Side-chain replacements in a nanobody against Bombilactobacillus acylphosphatase

A protein surface that mixes exposed hydrocarbon with amides, carboxylates and open backbone poses an awkward problem: a binder has to cover the nonpolar parts without leaving the polar groups short of partners. The site considered here, on acylphosphatase from Bombilactobacillus, is such a surface, assembled from helix, strand and loop. The binder was a nanobody of 117 residues.

Target sequence: MTTKHIAVDVYGRVQGVGFRYTTLSYAQKYELVGSVANRSDGSVHIEAQGTAENLSKFLHIIKSGPSHFAHVDHVQVQERPLENYSQFSIS

Starting nanobody: QLQLVESGGGLVQAGGSMRLSCAASGFTDNSTVGWHRQAPGKQRELVAKISRDTTKYDDSVKGRFTISRDNTKNTVYLQMNSLKVEDTAVYYCAALELGDQTIRLYWGQGTQVTVSS

Backbone model:
């Protein structure tokens, strides 16, 4: 079971709508480490590391809009080298 | 801080068996414990994991490896049967602790397993 790290930039109505906390809930469900943060341009930035299977499921949820109040316009995904994450943080 | 200590590694001939142990300072009901391995020049890979009553195995070890947990000893085991030279690696125990809005990942120091032909 291969471990991967992805960086995800989420654009749309995604700040101030519970998106980061919903992302944390799905990170717990899919056993991911990394981070989620608001950006000054109104986007949300996610770093997620875990099994390739769980990252695929997580990414599907993010793309479809994980909360009722969020609206995702588009998502940019970039594979990154593995990092020494020991938690999933929210900022 | 959760502390993990692996033991039981060593040298074994192909076709043989070996049991690894991961002793922890304490697991919770929300602990997921996995055995990972890293062969020289390869990325670390998850080979088996156990949560409460659920186990999962990488296809390369299914039917040969068994993960189990003894909560009275705070220990997780990896029974490895029908060992192959390709199983040679450093084996790491890892615990993923899920709390109220927290995720923490802890690693042991690793134990070497060498399978000779």
């Amino acid at each position: 079971m291969t471990t991967k790290h992805i960086a995800v930039d989420v654009y749309g109505r995604v700040q101030g709508v519970g998106f980061r906390y919903t992302t944390l809930s799905y990170a717990q469900k899919y056993e991911l480490v990394g981070s989620v943060a608001n950006r000054s341009d109104g986007s949300v930035h996610i770093e997620a590391q875990g099994t390739a299977e769980n990252l695929s499921k997580f990414l599907h949820i993010i793309k479809s809009g994980p909360s009722h109040f969020a609206h995702v316009d588009h998502v940019q995904v970039q594979e990154r080298p593995l990092e020494n994450y020991s938690q999933f943080s929210i900022s | 801080q959760l502390q993990l200590v692996e033991s039981g590694g060593g040298l074994v001939q192909a076709g043989g068996s070996m049991r690894l142990s991961c002793a922890a300072s304490g697991f919770t009901d929300n602990s997921t414990v996995g055995w990972h391995r890293q062969a020289p020049g390869k990325q670390r890979e998850l080979v088996a994991k156990i949560s409460r009553d659920t186990t999962k195995y990488d296809d390369s070890v299914k039917g040969r490896f068994t993960i189990s947990r003894d909560n009275t000893k705070n220990t997780v085991y990896l029974q490895m049967n029908s060992l192959k030279v390709e199983d040679t690696a450093v084996y790491y125990c890892a615990a993923l602790e899920l709390g109220d809005q927290t995720i923490r990942l802890y690693w042991g120091q690793g134990t070497q397993v060498t399978v000779s032909s």

Every structure and every effect on binding described here was predicted by computation, and none was measured. Residues are numbered sequentially along each chain, without an antibody numbering scheme. Each design was made from, and compared with, the best one so far, which I call the template. All replacements were in the binder.

The binder bearing Thr32Ile, in CDR1, was predicted to underperform the starting template. The replacement kept a branched side chain but gave up the hydroxyl for more hydrocarbon. Neither molecule could be placed reliably on the target, so no contact explained the loss, and threonine stayed.

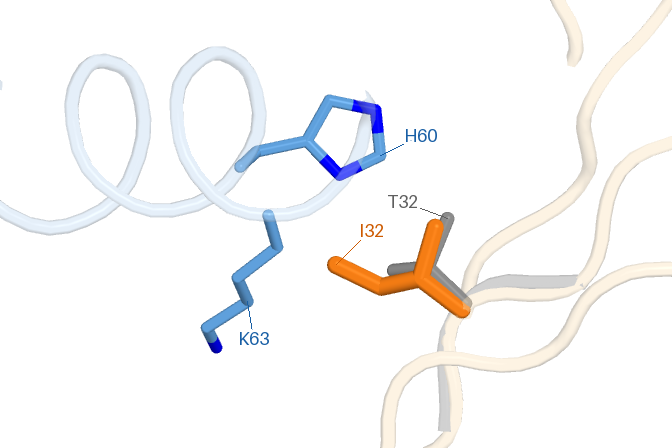
Thr32Ile near target His60 and Lys63, with the old binder laid onto the new pose, the old side chain in gray, the new one in orange and target residues in blue. Each close-up shows one of several predicted models, with close polar atoms joined by dashes; the discussion ignores those that don't recur across predictions.

As for Leu98Phe, in CDR3, the binder ended up with worse predicted binding. An aromatic ring is larger and flatter than the leucine side chain, but with the docking uncertain before and after, I could not tell what it met.

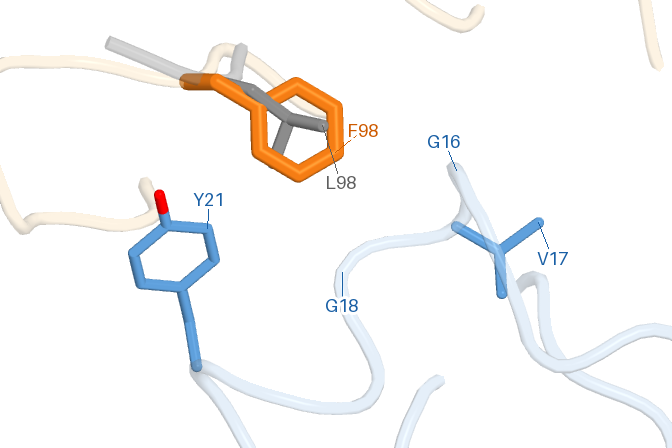
Leu98Phe with target Gly16, Val17, Gly18 and Tyr21, the old binder laid onto the new pose.

Computed binding after Gln101Leu/Ile103Val was weaker. This design removed an amide from one CDR3 position and shortened a branched side chain at another. Its position on the target remained unsettled, and the pair alone did not show which replacement was responsible.

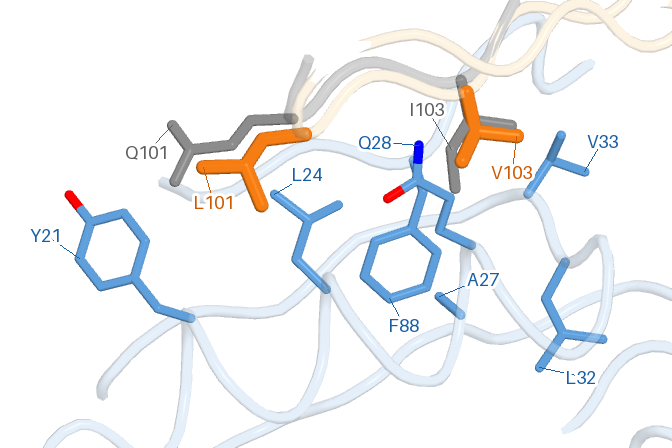
Gln101Leu/Ile103Val among target residues including Tyr21, Leu24, Gln28 and Phe88.

Ile103Val by itself rendered the binder less potent than the template in the prediction. Losing a single carbon here was therefore enough to do harm without any change at 101. A smaller nonpolar surface was a possible cause, although there was no trustworthy complex in which to check it.

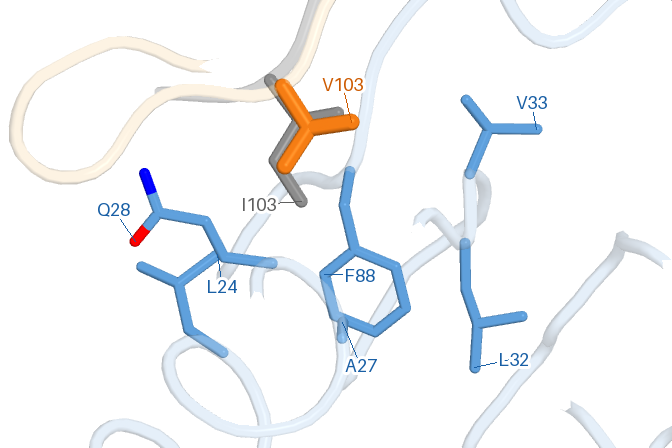
Ile103Val with target Leu24, Ala27, Gln28, Leu32, Val33 and Phe88.

The design bearing Leu105Met, further along CDR3, was also predicted to underperform the template. Methionine is about as large as leucine but unbranched and more flexible. Again the binding mode was too uncertain to supply a reason, and the starting sequence remained the template.

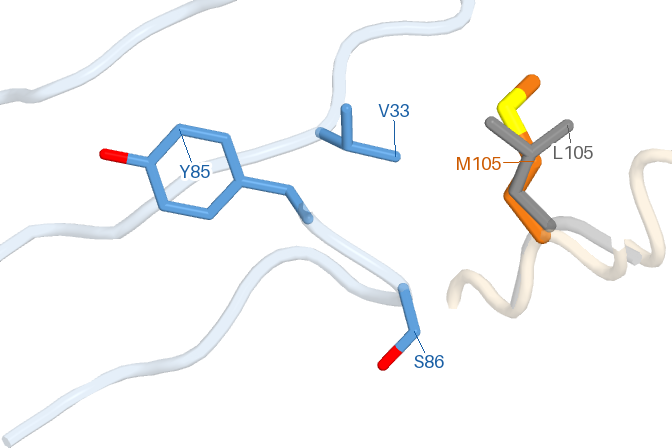
Leu105Met beside target Val33, Tyr85 and Ser86.

With Asp100Arg, in CDR3, the nanobody ended up binding better in the model, and it now adopted a well-defined position on the target. The arginine itself only grazed target Gln28, too little to explain the gain. I suspect that removing the aspartate mattered, perhaps because a carboxylate was unwelcome on a loop approaching the face that carries target Glu31. This design became the template.

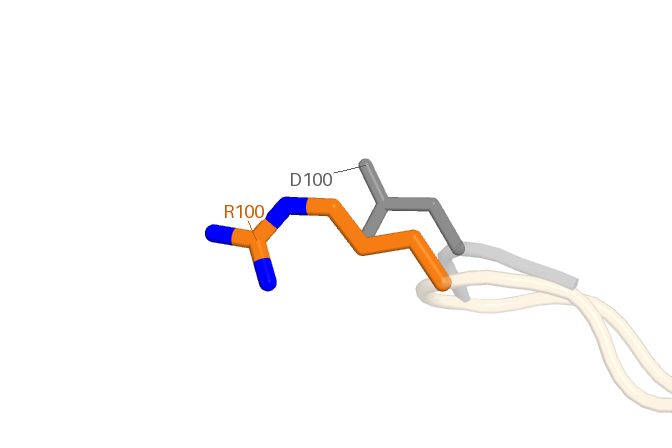
Asp100Arg, with no target residue near enough to be drawn.

Predicted binding after Gln101Leu was about the same. The glutamine had brushed target Tyr21, Leu24 and Gln28, whereas the leucine settled against Leu24. Pairing two leucines is chemically reasonable, but it apparently did no more than make up for the light contacts given up. The template kept Gln101.

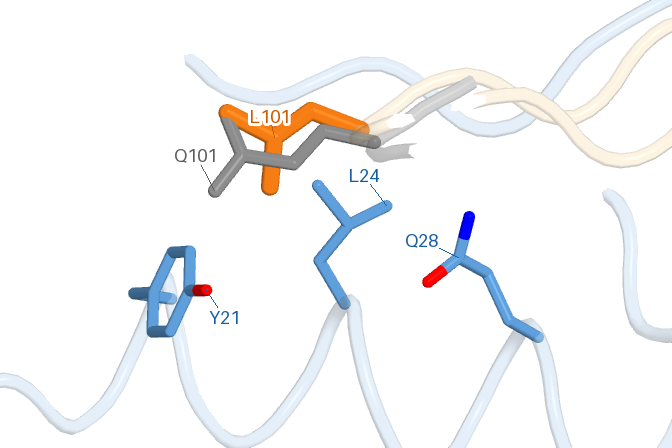
Gln101Leu facing target Tyr21, Leu24 and Gln28.

Gly99Ser/Gln101Lys was predicted to render the binder far less potent than the template. Binder Gly99 had made a backbone hydrogen bond to target Gln28, while Gln101 had made only glancing contacts, and the variant no longer docked convincingly. Glycine permits backbone angles that serine disfavors, so the loop may have been distorted. The new charge at 101 could also have contributed, as neither replacement was tried alone.

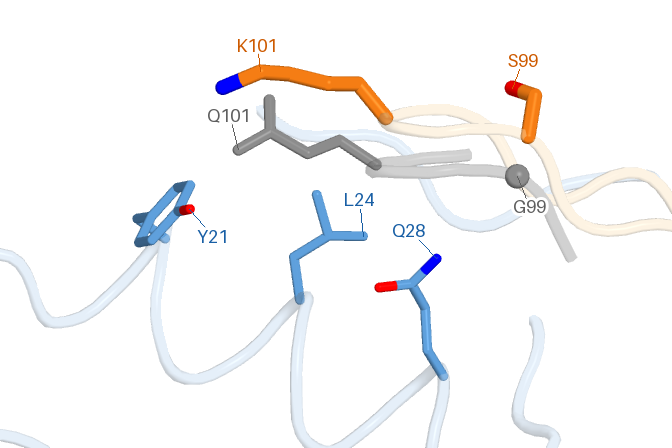
Gly99Ser/Gln101Lys laid onto the template's pose, with target Tyr21, Leu24 and Gln28.

The binder bearing Thr32Ser/Arg100Gln outperformed the template in the calculation. Ser32 kept the hydrogen bond that threonine had made to target Glu31, and Gln100 skimmed target Gln28 much as arginine had. Elsewhere, binder Ser51 gained a hydrogen bond to Glu31, and binder Leu98 lost its packing against Gln28. The interface seemed to have shifted a little, although the gain could not be assigned to either replacement. Position 100 evidently did not require a positive charge. Both replacements were carried forward.

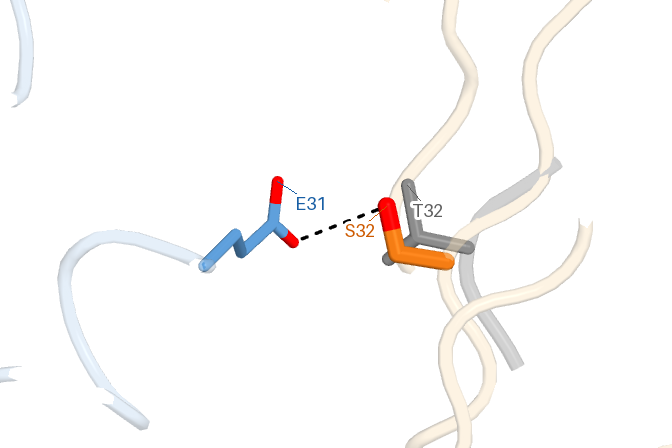
Thr32Ser beside target Glu31.

As for Ile103Leu, modelled binding ended up far worse. Ile103 had nestled among target Leu24, Ala27 and Gln28 on the helix and Phe88 on a strand, while its backbone hydrogen bonded to that of Phe88. With leucine, the complex could no longer be predicted with confidence. The two side chains are isomers, so shape was the likely issue: isoleucine branches at the beta carbon, which favors an extended backbone and puts its bulk in a different place.

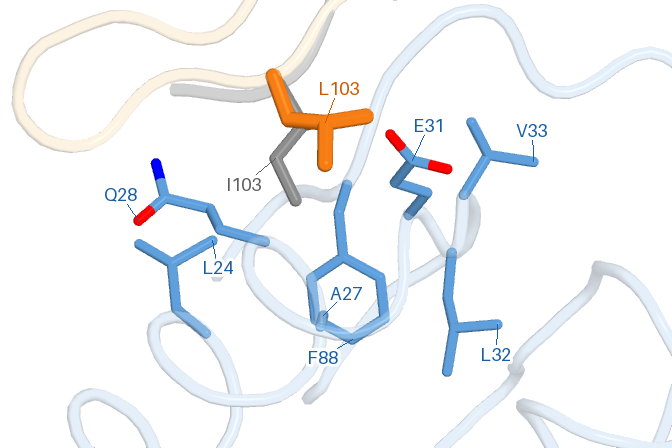
Ile103Leu among target residues including Leu24, Ala27, Gln28 and Phe88.

Binding after Ser32Ile was predicted to be stronger. The serine's hydrogen bond to target Glu31 gave way to isoleucine packing against the same residue, and the bond from binder Ser51 to Glu31 disappeared too. Glutamate has methylene groups behind its charge, and covering them may have been worth more than hydrogen bonds that compete with water. Isoleucine here had been unfavorable in the starting nanobody, so its benefit presumably depended on the replacement at 100 and the defined binding mode that came with it. The template now carried Ile32 and Gln100.

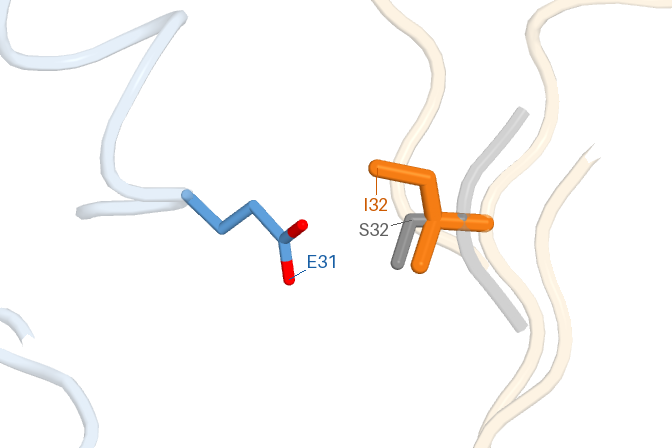
Ser32Ile beside target Glu31.

Thr102Val/Leu105Ile left the binder far less potent by computation. In CDR3, Thr102 had hydrogen bonded through its backbone to target Gln28, and Leu105 had rested on target Val33 and Ser86 while pairing its backbone with Ser86. The variant had no dependable placement. Both replacements roughly preserved size, which suggested sensitivity to polarity at 102, branching at 105, or both.

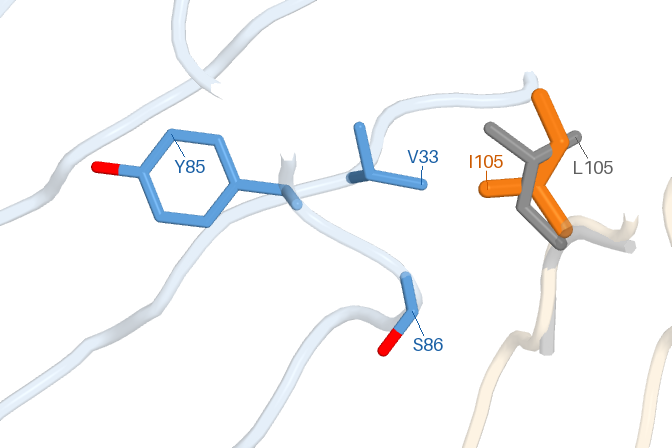
Leu105Ile with target Val33, Tyr85 and Ser86.

The design bearing Leu96Asn was predicted to fall far short of the template. Leu96, near the start of CDR3, had lain against target Glu31, as Ile32 did, and with asparagine the docking became uncertain. A polar amide is costly to strip of water and probably made a poor substitute for that hydrocarbon cover.

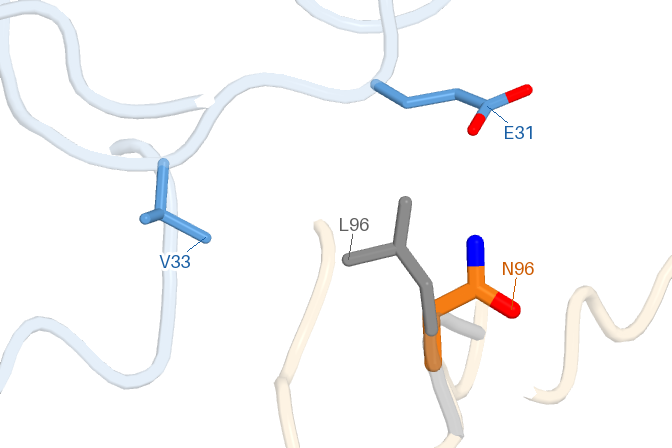
Leu96Asn laid onto the template's pose, with target Glu31 and Val33.

With Ile103Ser, expected binding ended up far worse, and no reliable complex emerged. Serine is small, polar and unbranched, so it presumably could not fill the space that isoleucine had occupied between target Leu24, Ala27, Gln28 and Phe88.

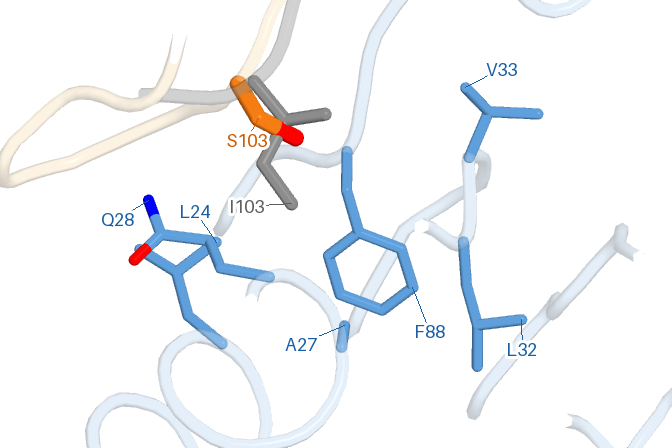
Ile103Ser with target Leu24, Ala27, Gln28, Leu32, Val33 and Phe88.

Computed binding after Leu105Phe was far weaker. Where leucine had fitted against target Val33 and Ser86, the phenylalanine variant could not be positioned with any assurance. The ring may have been too bulky for a place where the two backbones must approach closely. Together with the earlier methionine result, this suggested that hydrophobicity alone was insufficient at 105.

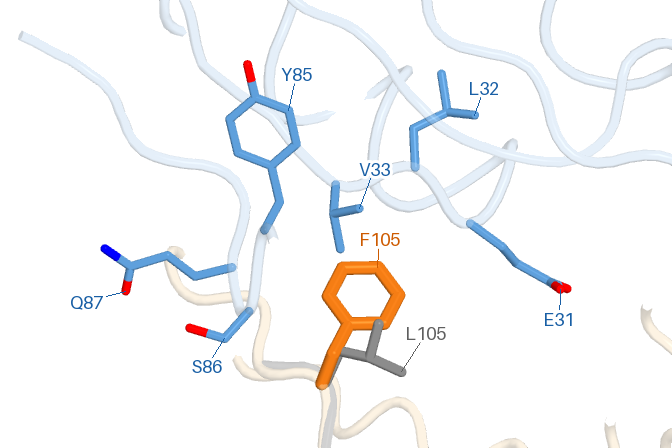
Leu105Phe laid onto the template's pose, with target residues including Val33, Tyr85, Ser86 and Gln87.

Ile103Thr was predicted to make the binder less potent than the template, though the loss was milder than with serine. Threonine retained the backbone hydrogen bond with target Phe88 and formed a hydrogen bond to target Gln28, but the isoleucine's packing was gone. Beta branching may have preserved the backbone pairing, while the polar contact failed to repay the lost nonpolar burial. The template was unchanged.

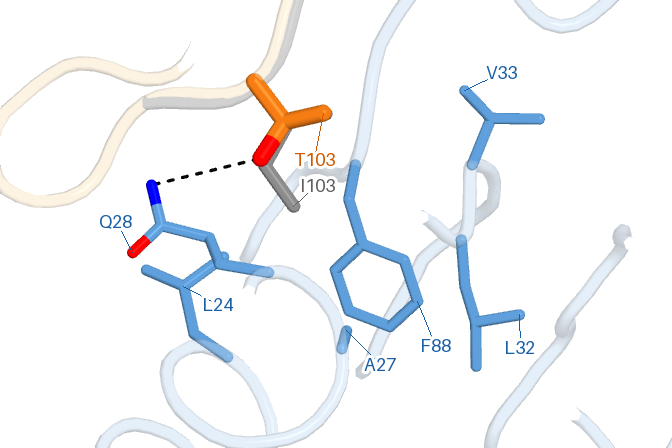
Ile103Thr with target Leu24, Ala27, Gln28, Leu32, Val33 and Phe88.

The highest-ranked design of the series differed from the start by Thr32Ile/Asp100Gln. Its predicted binding was far better, and its interface was modelled with confidence.

Final nanobody: QLQLVESGGGLVQAGGSMRLSCAASGFTDNSIVGWHRQAPGKQRELVAKISRDTTKYDDSVKGRFTISRDNTKNTVYLQMNSLKVEDTAVYYCAALELGQQTIRLYWGQGTQVTVSS

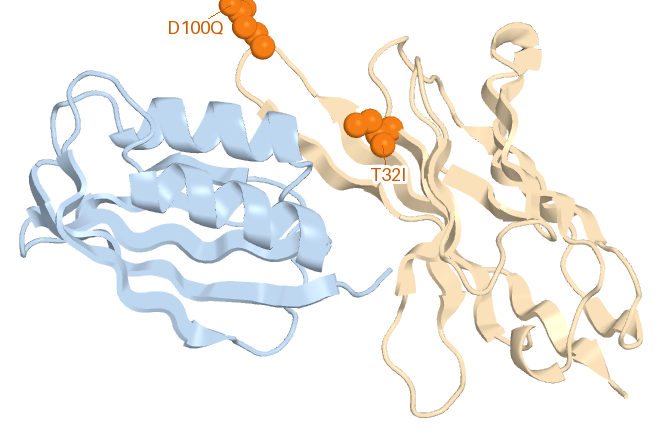
The whole final complex, with the target in pale blue, the binder in pale orange and the side chains from Thr32Ile/Asp100Gln as orange spheres.

Against this target, the predictions favored a CDR3 that paired backbone to backbone with target Phe88 and Ser86, through binder Ile103 and Leu105. Isoleucine was the preferred shape at 103, between the helix and Phe88, and leucine at 105, against target Val33. Between them, binder Arg104 packed and hydrogen bonded with target Gln87, while the backbones of binder Gly99 and Thr102 held target Gln28. Around target Glu31, the favored arrangement was aliphatic cover from binder Ile32 and Leu96, with binder Lys49 supplying a salt bridge. Binder Leu46, Lys56 and Asp58 gathered around target Met1, and Lys56 also formed a salt bridge with target Glu53, although these residues, like Lys49 and Arg104, were never varied.

The predictions allowed more freedom at the edge of the binder's interface, accepting glutamine or arginine at 100 and glutamine or leucine at 101. They argued against aspartate at 100, polar side chains at 96 or 103, and changes in size or branching at 103 or 105. Gly99 and Thr102 were replaced only in pairs that fared badly, so keeping them would be the cautious choice.